# Nanobody substitutions against a DUF721 domain-containing protein

Target, a DUF721 domain-containing protein from Betaproteobacteria: MTPPPKQQAHTRPLSEALGANAMLGNLLERLRESEARLRCVRQVLPPAMRAHVRGGVLDEEGWNLLVPNSAVAAKLRQCLPLIEQVLLEDGWRRVALRVKVQAPER

Starting nanobody (both chains numbered sequentially): EVQLVESGGGVVQPGGSLRLSCAASGSTSNIKGMYWYRQAAGIERELIATIRTDGKTAYVDSVKGRFTISRDNSENTMYLQMNSLRAEDTGLYYCAARSAIDDTYILYWGQGTLVTVSS

Backbone model:
């Protein structure tokens, strides 16, 4: 419940330590959910598009789908309603799908 | 294991209509959703329509309002009614089905049926 001890000169309040640990747990769960949703989406995407689409931030309002450029973004946006249906088939709760352009990692 | 067989492709003039069929056989009780894809020459295969087991449908923007996907559960057959056809609709049309086996989903494909829209 308490987050791992950090290099600190003073005692942390228990409520703050518990809140920090819960925030880390929520982040890890959101990352795992984002990856699981991505595996679902990739299953129905064409191979070339599959390689370009990554999972991004998942929050209560939506899920980011990351793409390398505007051309891939335009293609992905055209099929968002189809992607939403596939996610619902797998039992994922409905969230808004947001397409974001992000340059590939170097 | 699921087997899919498409039919109904052909040659039609612009503005015309075709109805594609996809007959599913095998372990069809595990199908979670069915799909139509199309592939134009020189372009990768694209997902164009979906239908869930509860009957809800979705379409890519370029076919919305012109194409209608439907399903006859008594015959394990999915249809794609294509109206107001355009030259850019020419291509191979594939049906696909997602089936759940154990903890994984498997995507099965038909062989494709050719649709040609030309004057």
């Amino acid at each position: 419940m308490t987050p791992p001890p950090k290099q600190q000169a003073h005692t942390r309040p228990l409520s703050e330590a518990l809140g920090a640990n819960a925030m880390l747990g929520n982040l890890l769960e959101r990352l795992r959910e984002s990856e699981a949703r991505l595996r679902c989406v990739r299953q129905v995407l064409p191979p070339a598009m599959r390689a370009h689409v990554r999972g991004g931030v998942l929050d209560e309002e939506g899920w980011n789908l990351l793409v390398p450029n505007s051309a891939v973004a335009a293609k992905l946006r055209q099929c968002l309603p189809l992607i939403e249906q596939v996610l619902l088939e797998d039992g994922w709760r409905r969230v808004a799908l947001r397409v974001k352009v992000q340059a590939p990692e170097r | 294991e699921v087997q899919l067989v498409e039919s109904g492709g052909g040659v039609v003039q612009p503005g015309g209509s075709l109805r594609l069929s996809c007959a599913a056989s095998g372990s069809t009780s595990n199908i979670k959703g069915m799909y139509w894809y199309r592939q134009a020459a020189g372009i990768e295969r694209e997902l164009i329509a979906t239908i869930r087991t509860d009957g809800k449908t979705a379409y890519v923007d370029s076919v919305k309002g012109r194409f209608t996907i439907s399903r006859d559960n008594s015959e394990n057959t999915m249809y794609l009614q294509m109206n107001s056809l355009r030259a850019e609709d020419t291509g191979l049309y594939y049906c696909a089905a997602r089936s759940a086996i154990d903890d994984t989903y498997i995507l099965y494909w038909g062989q494709g049926t050719l649709v040609t829209v030309s004057s």

All structures and binding outcomes here were predicted by computation, and none was measured in an assay.

## CDR3 and CDR1 near target Glu89 and Asp90

R98Q appeared to impair predicted binding, and the starting design remained the running best. In CDR3, Arg98 had hydrogen-bonded to target Gln43 and formed salt bridges with target Glu89 and Asp90. The glutamine candidate could not be placed reliably, plausibly because it lacked that positive charge and reach.

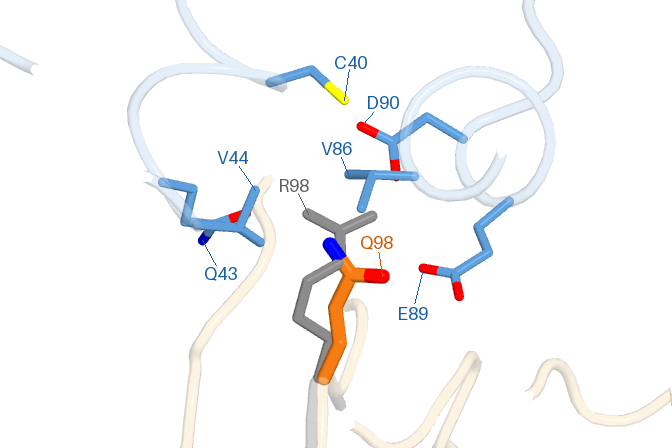
R98Q overlaid on the earlier pose, with the old side chain gray, the new one orange, and target residues including Gln43, Glu89 and Asp90 blue. Only one of the repeated predictions is pictured each time, with dashes for its possible hydrogen bonds; the text follows the consensus of the predictions, so the two can differ.

As a result of Y105H, predicted affinity was gained, and this candidate became the running best. The CDR3 residue kept its backbone hydrogen bond to target Gln43 but stopped packing against target Asp90. These contacts did not explain the gain.

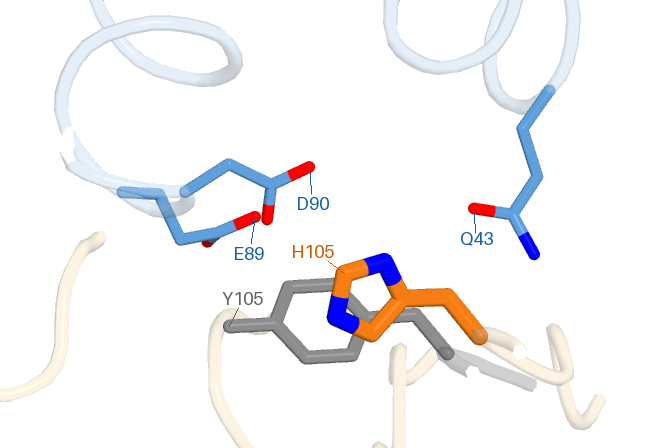
Y105H beside target Gln43, Glu89 and Asp90.

The thing to know about K32R was that it strengthened the modelled interaction, so it was carried forward. In CDR1, Lys32 had only grazed target Glu89. Arginine packed against that residue, formed a salt bridge and hydrogen-bonded to its backbone, probably helped by its longer reach and broad guanidinium group.

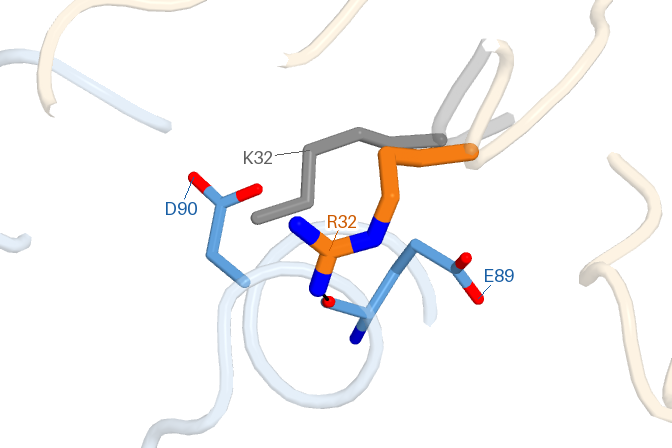
K32R beside target Glu89 and Asp90.

A100K appeared to have little effect on predicted binding and was set aside. Neither alanine nor lysine at this CDR3 position made lasting contact with the target.

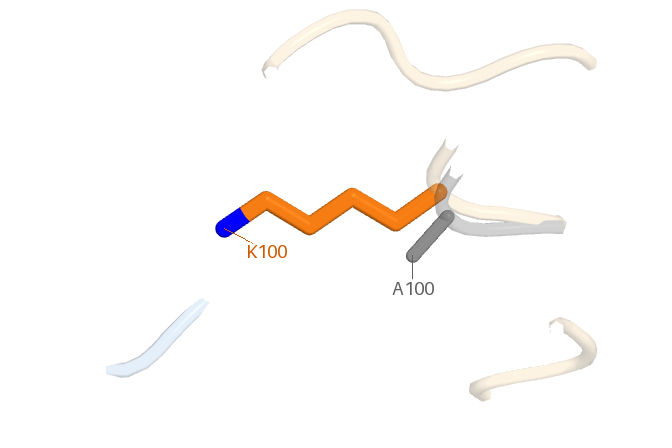
A100K, with no target residue close enough to draw.

With D103G, predicted affinity was neither clearly gained nor lost, and the running best stood. The substitution removed a negative charge from CDR3, but neither residue consistently reached the target.

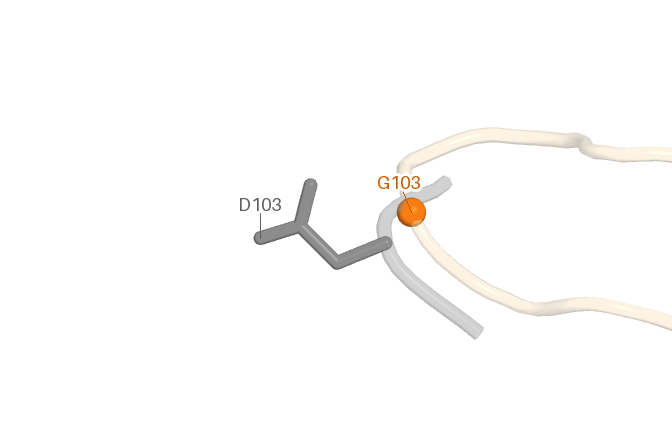
D103G, with no target residue in range.

## CDR2 and CDR3 along the target's helices

The combination of A58G, H105R and I106D weakened the modelled interaction and was dropped. In CDR2, Ala58 had rested against target Pro81 and Leu82, whereas glycine only skimmed the helix. Binder Arg105 lost histidine's packing and hydrogen bond with target Asp90, both present in the running best, while binder position 106 stayed peripheral. Either loss could have contributed.

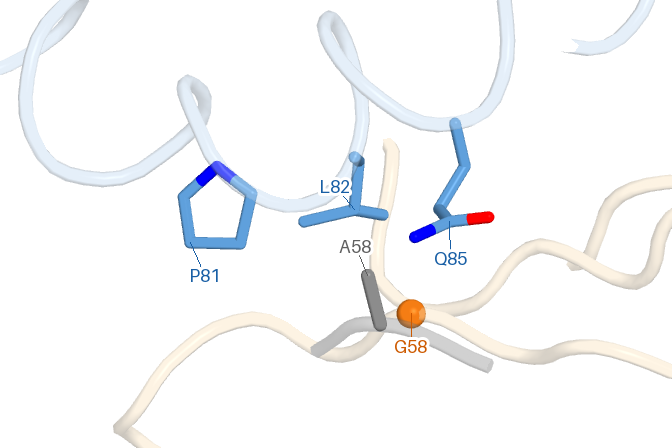
A58G beside target Pro81, Leu82 and Gln85.

R98Y appeared to impair predicted binding severely and was rejected. Binder Arg98 had linked target Gln43, Val86 and Asp90, and with tyrosine no dependable binding arrangement emerged. Like glutamine, the neutral ring could not replace the salt bridge.

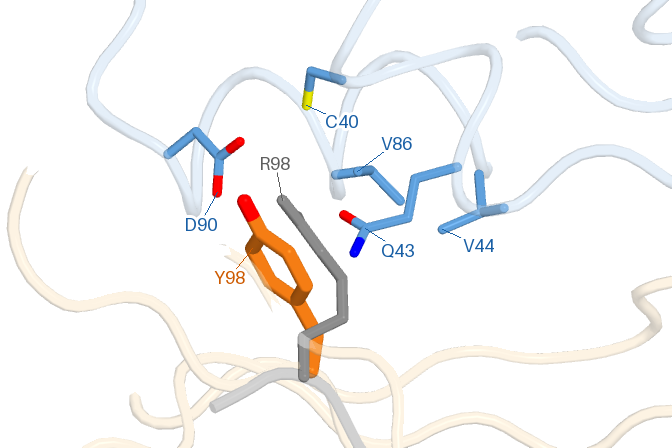
R98Y overlaid on the earlier pose, near target Gln43, Val86 and Asp90.

As a result of A58L, much predicted affinity was lost, so alanine stayed. Its methyl group had fitted against target Pro81 and Leu82, while the leucine candidate's placement was uncertain. The space beside this helix was probably too shallow for a larger, branched side chain.

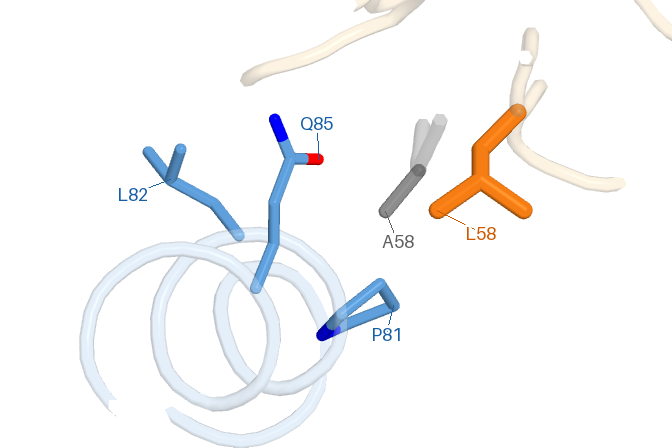
A58L beside target Pro81, Leu82 and Gln85.

Together, R52K, T57H and A58F greatly weakened the modelled interaction and were discarded. In CDR2, Arg52 had hydrogen-bonded to target Gln85 and paired with target Glu89, while Thr57 had only brushed that glutamine. No convincing complex formed. Phenylalanine may have crowded target Pro81 and Leu82, as suspected for leucine, but its effect was not isolated.

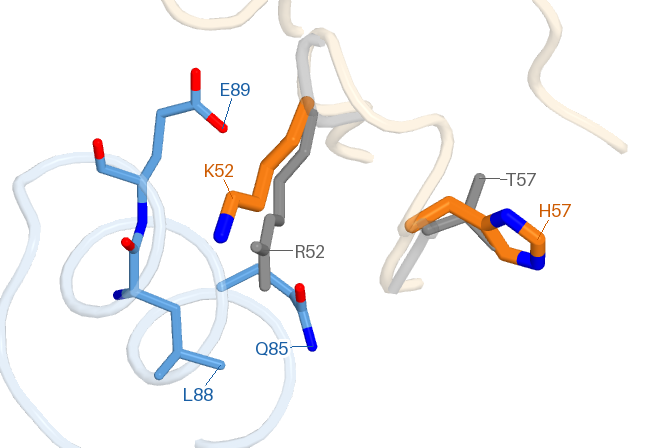
R52K and T57H overlaid on the earlier pose, near target Gln85, Leu88 and Glu89.

R32I, Y59S and R98S appeared to impair predicted binding sharply, and none was kept. The binder's arginines had formed salt bridges with target Glu89 and Asp90. The candidate sat differently, with its Ile32 and Ser98 against target Leu82 and its Ser59 just reaching target Leu88. This suggested that the charge pairs had helped orient the binder.

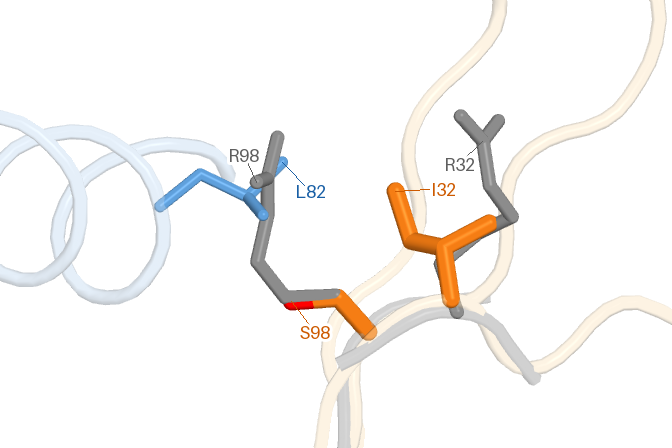
R98S and R32I near target Leu82, with the old binder overlaid on the new pose.

With R52H, K56N and R98K, predicted affinity fell steeply, and the running best was unchanged. Binder Lys56 had been marginal, but the two arginines had held target Gln85, Glu89, Gln43 and Asp90. The candidate found no reliable placement, so keeping a positive charge at binder position 98 was not sufficient in this combination.

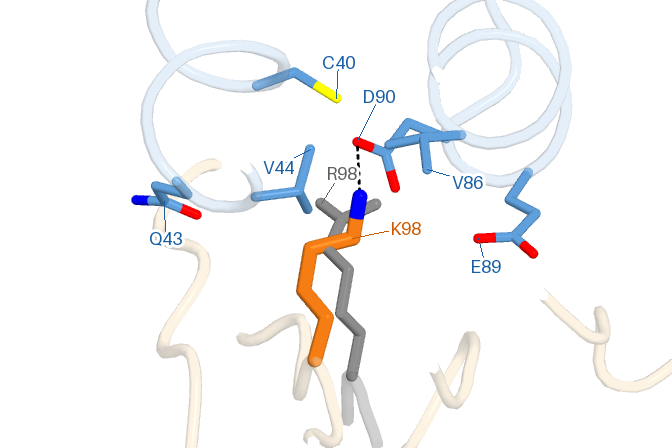
R98K beside target Gln43, Val86, Glu89 and Asp90.

The thing to know about R52Q was that it weakened the modelled interaction, so arginine stayed. Glutamine still hydrogen-bonded to target Gln85 and packed against it and Glu89, but the salt bridge disappeared. Binder His105 also lost its hydrogen bond to target Asp90. New hydrogen bonds involving backbone atoms evidently did not compensate.

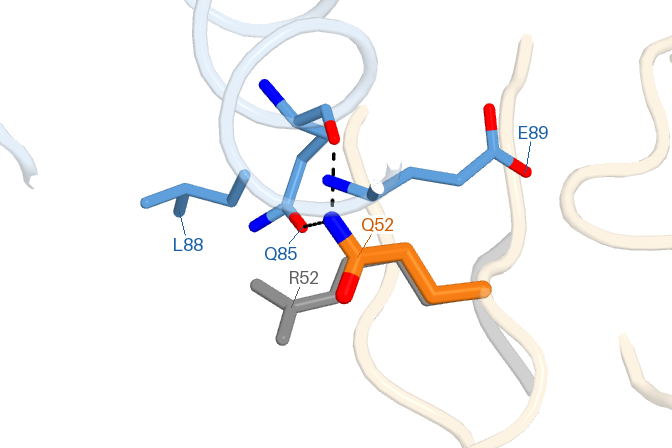
R52Q beside target Gln85, Leu88 and Glu89.

G33Y, R52M and I106S appeared to impair predicted binding heavily and were rejected. Binder Gly33 and Ile106 had lain at the fringes of target Glu89 and Gln43, respectively. The new complex was too uncertain to interpret, although losing the charge of binder Arg52 was one plausible contributor.

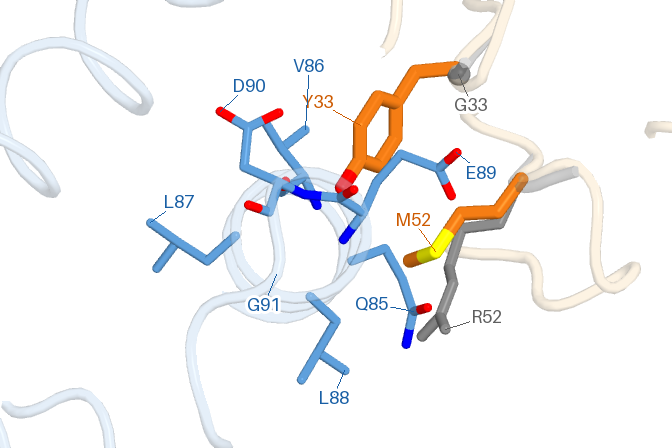
R52M and G33Y overlaid on the earlier pose, near target Gln85, Glu89 and Asp90.

## Packing sites and the surrounding loops

As a result of L107Y, a great deal of predicted affinity was lost, and leucine was retained. This CDR3 residue had packed against target Gln43. With tyrosine the binder had no well-defined position, perhaps because the rigid ring needed more room.

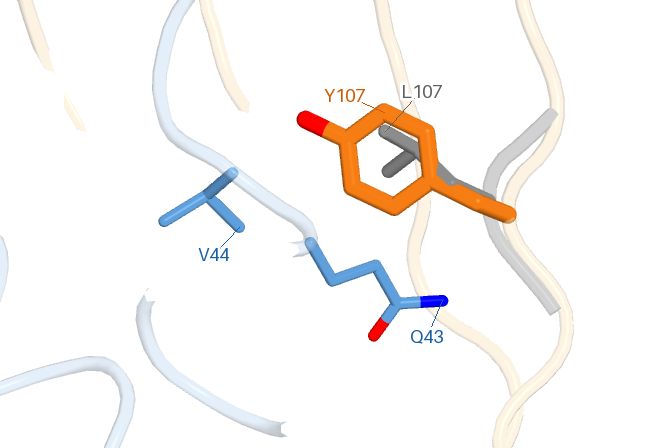
L107Y overlaid on the earlier pose, near target Gln43 and Val44.

The combination of R32N, T50W and Y59S greatly weakened the modelled interaction and was dropped. Binder Thr50 had nestled against target Leu82 and Gln85, where tryptophan may not have fitted. Asparagine also removed the charge facing target Glu89, while binder Tyr59 had made only glancing contact. Without a trustworthy pose, the cause remained open.

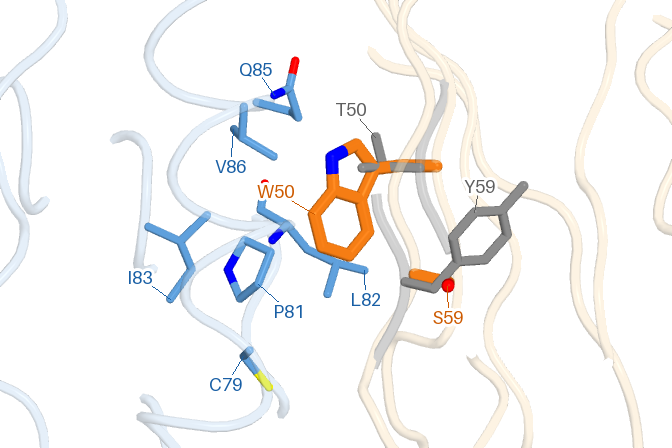
T50W and Y59S overlaid on the earlier pose, near target Pro81, Leu82 and Gln85.

N30G, A100K and D103G appeared to improve predicted binding, and all three entered the running best. None of these CDR1 and CDR3 positions steadily touched the target before or after, so contacts did not explain the result. A100K and D103G had each been about neutral alone, and N30G was never tried separately. Altered loop flexibility or a more positive net charge may have helped.

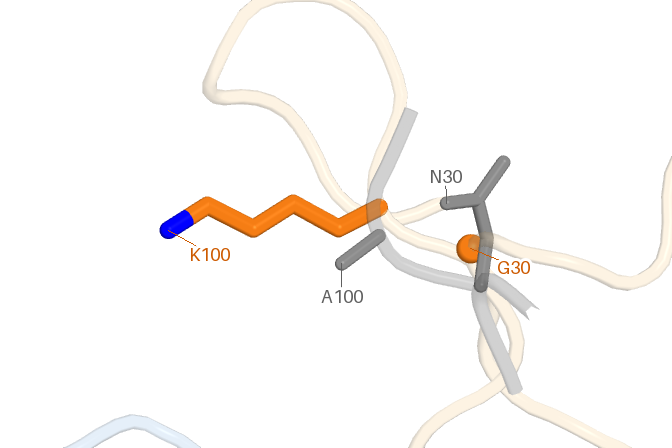
N30G and A100K, with no target residue near enough to show.

With R32K, K56R and L107I, predicted affinity dropped sharply, and the candidate was discarded. Binder Lys32 and Ile107 preserved packing against target Glu89 and Gln43, respectively. Binder Arg56 gained a backbone hydrogen bond to target Gln85 but approached the like charge of target Arg94. Meanwhile, binder Arg52 lost its hydrogen bond to target Gln85 and its packing and salt bridge with target Glu89. Both the repulsion and these losses could have mattered.

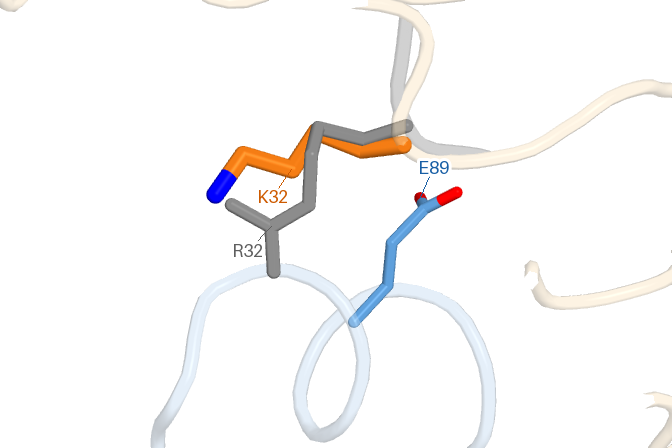
R32K beside target Glu89.

## The whole interface

The best design overall carried N30G, K32R, A100K, D103G and Y105H: EVQLVESGGGVVQPGGSLRLSCAASGSTSGIRGMYWYRQAAGIERELIATIRTDGKTAYVDSVKGRFTISRDNSENTMYLQMNSLRAEDTGLYYCAARSKIDGTHILYWGQGTLVTVSS

Its predicted binding was far better than that of the starting nanobody, although confidence in the modelled interface was only moderate.

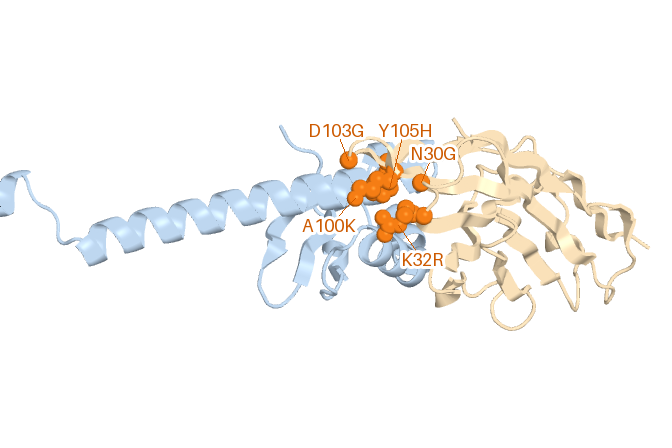
The final complex, with the target pale blue, the binder pale orange and side chains that differ from the start as orange spheres.

The predictions favored arginines facing the target's acidic Glu89 and Asp90. Binder Arg52 paired with target Glu89 and hydrogen-bonded to target Gln85, while binder Arg98 did the same with target Asp90 and Gln43. Arginine was also preferred to lysine at binder position 32, although it only packed against target Glu89 in the final model. Histidine was preferred to tyrosine at binder position 105, beside target Asp90.

Around target Pro81 and Leu82, the predictions favored keeping the binder's small Ala58 and, less certainly, Thr50. Binder Leu107 suited the contact with target Gln43. Binder Tyr35, Tyr37, Glu44 and Leu47 covered the surface around target Val44 and Pro46, but were never varied.

The changes to avoid, as modelled, were neutral replacements for binder Arg52 or Arg98, added bulk at binder positions 58 and 107, and possibly a positive side chain reaching toward target Arg94.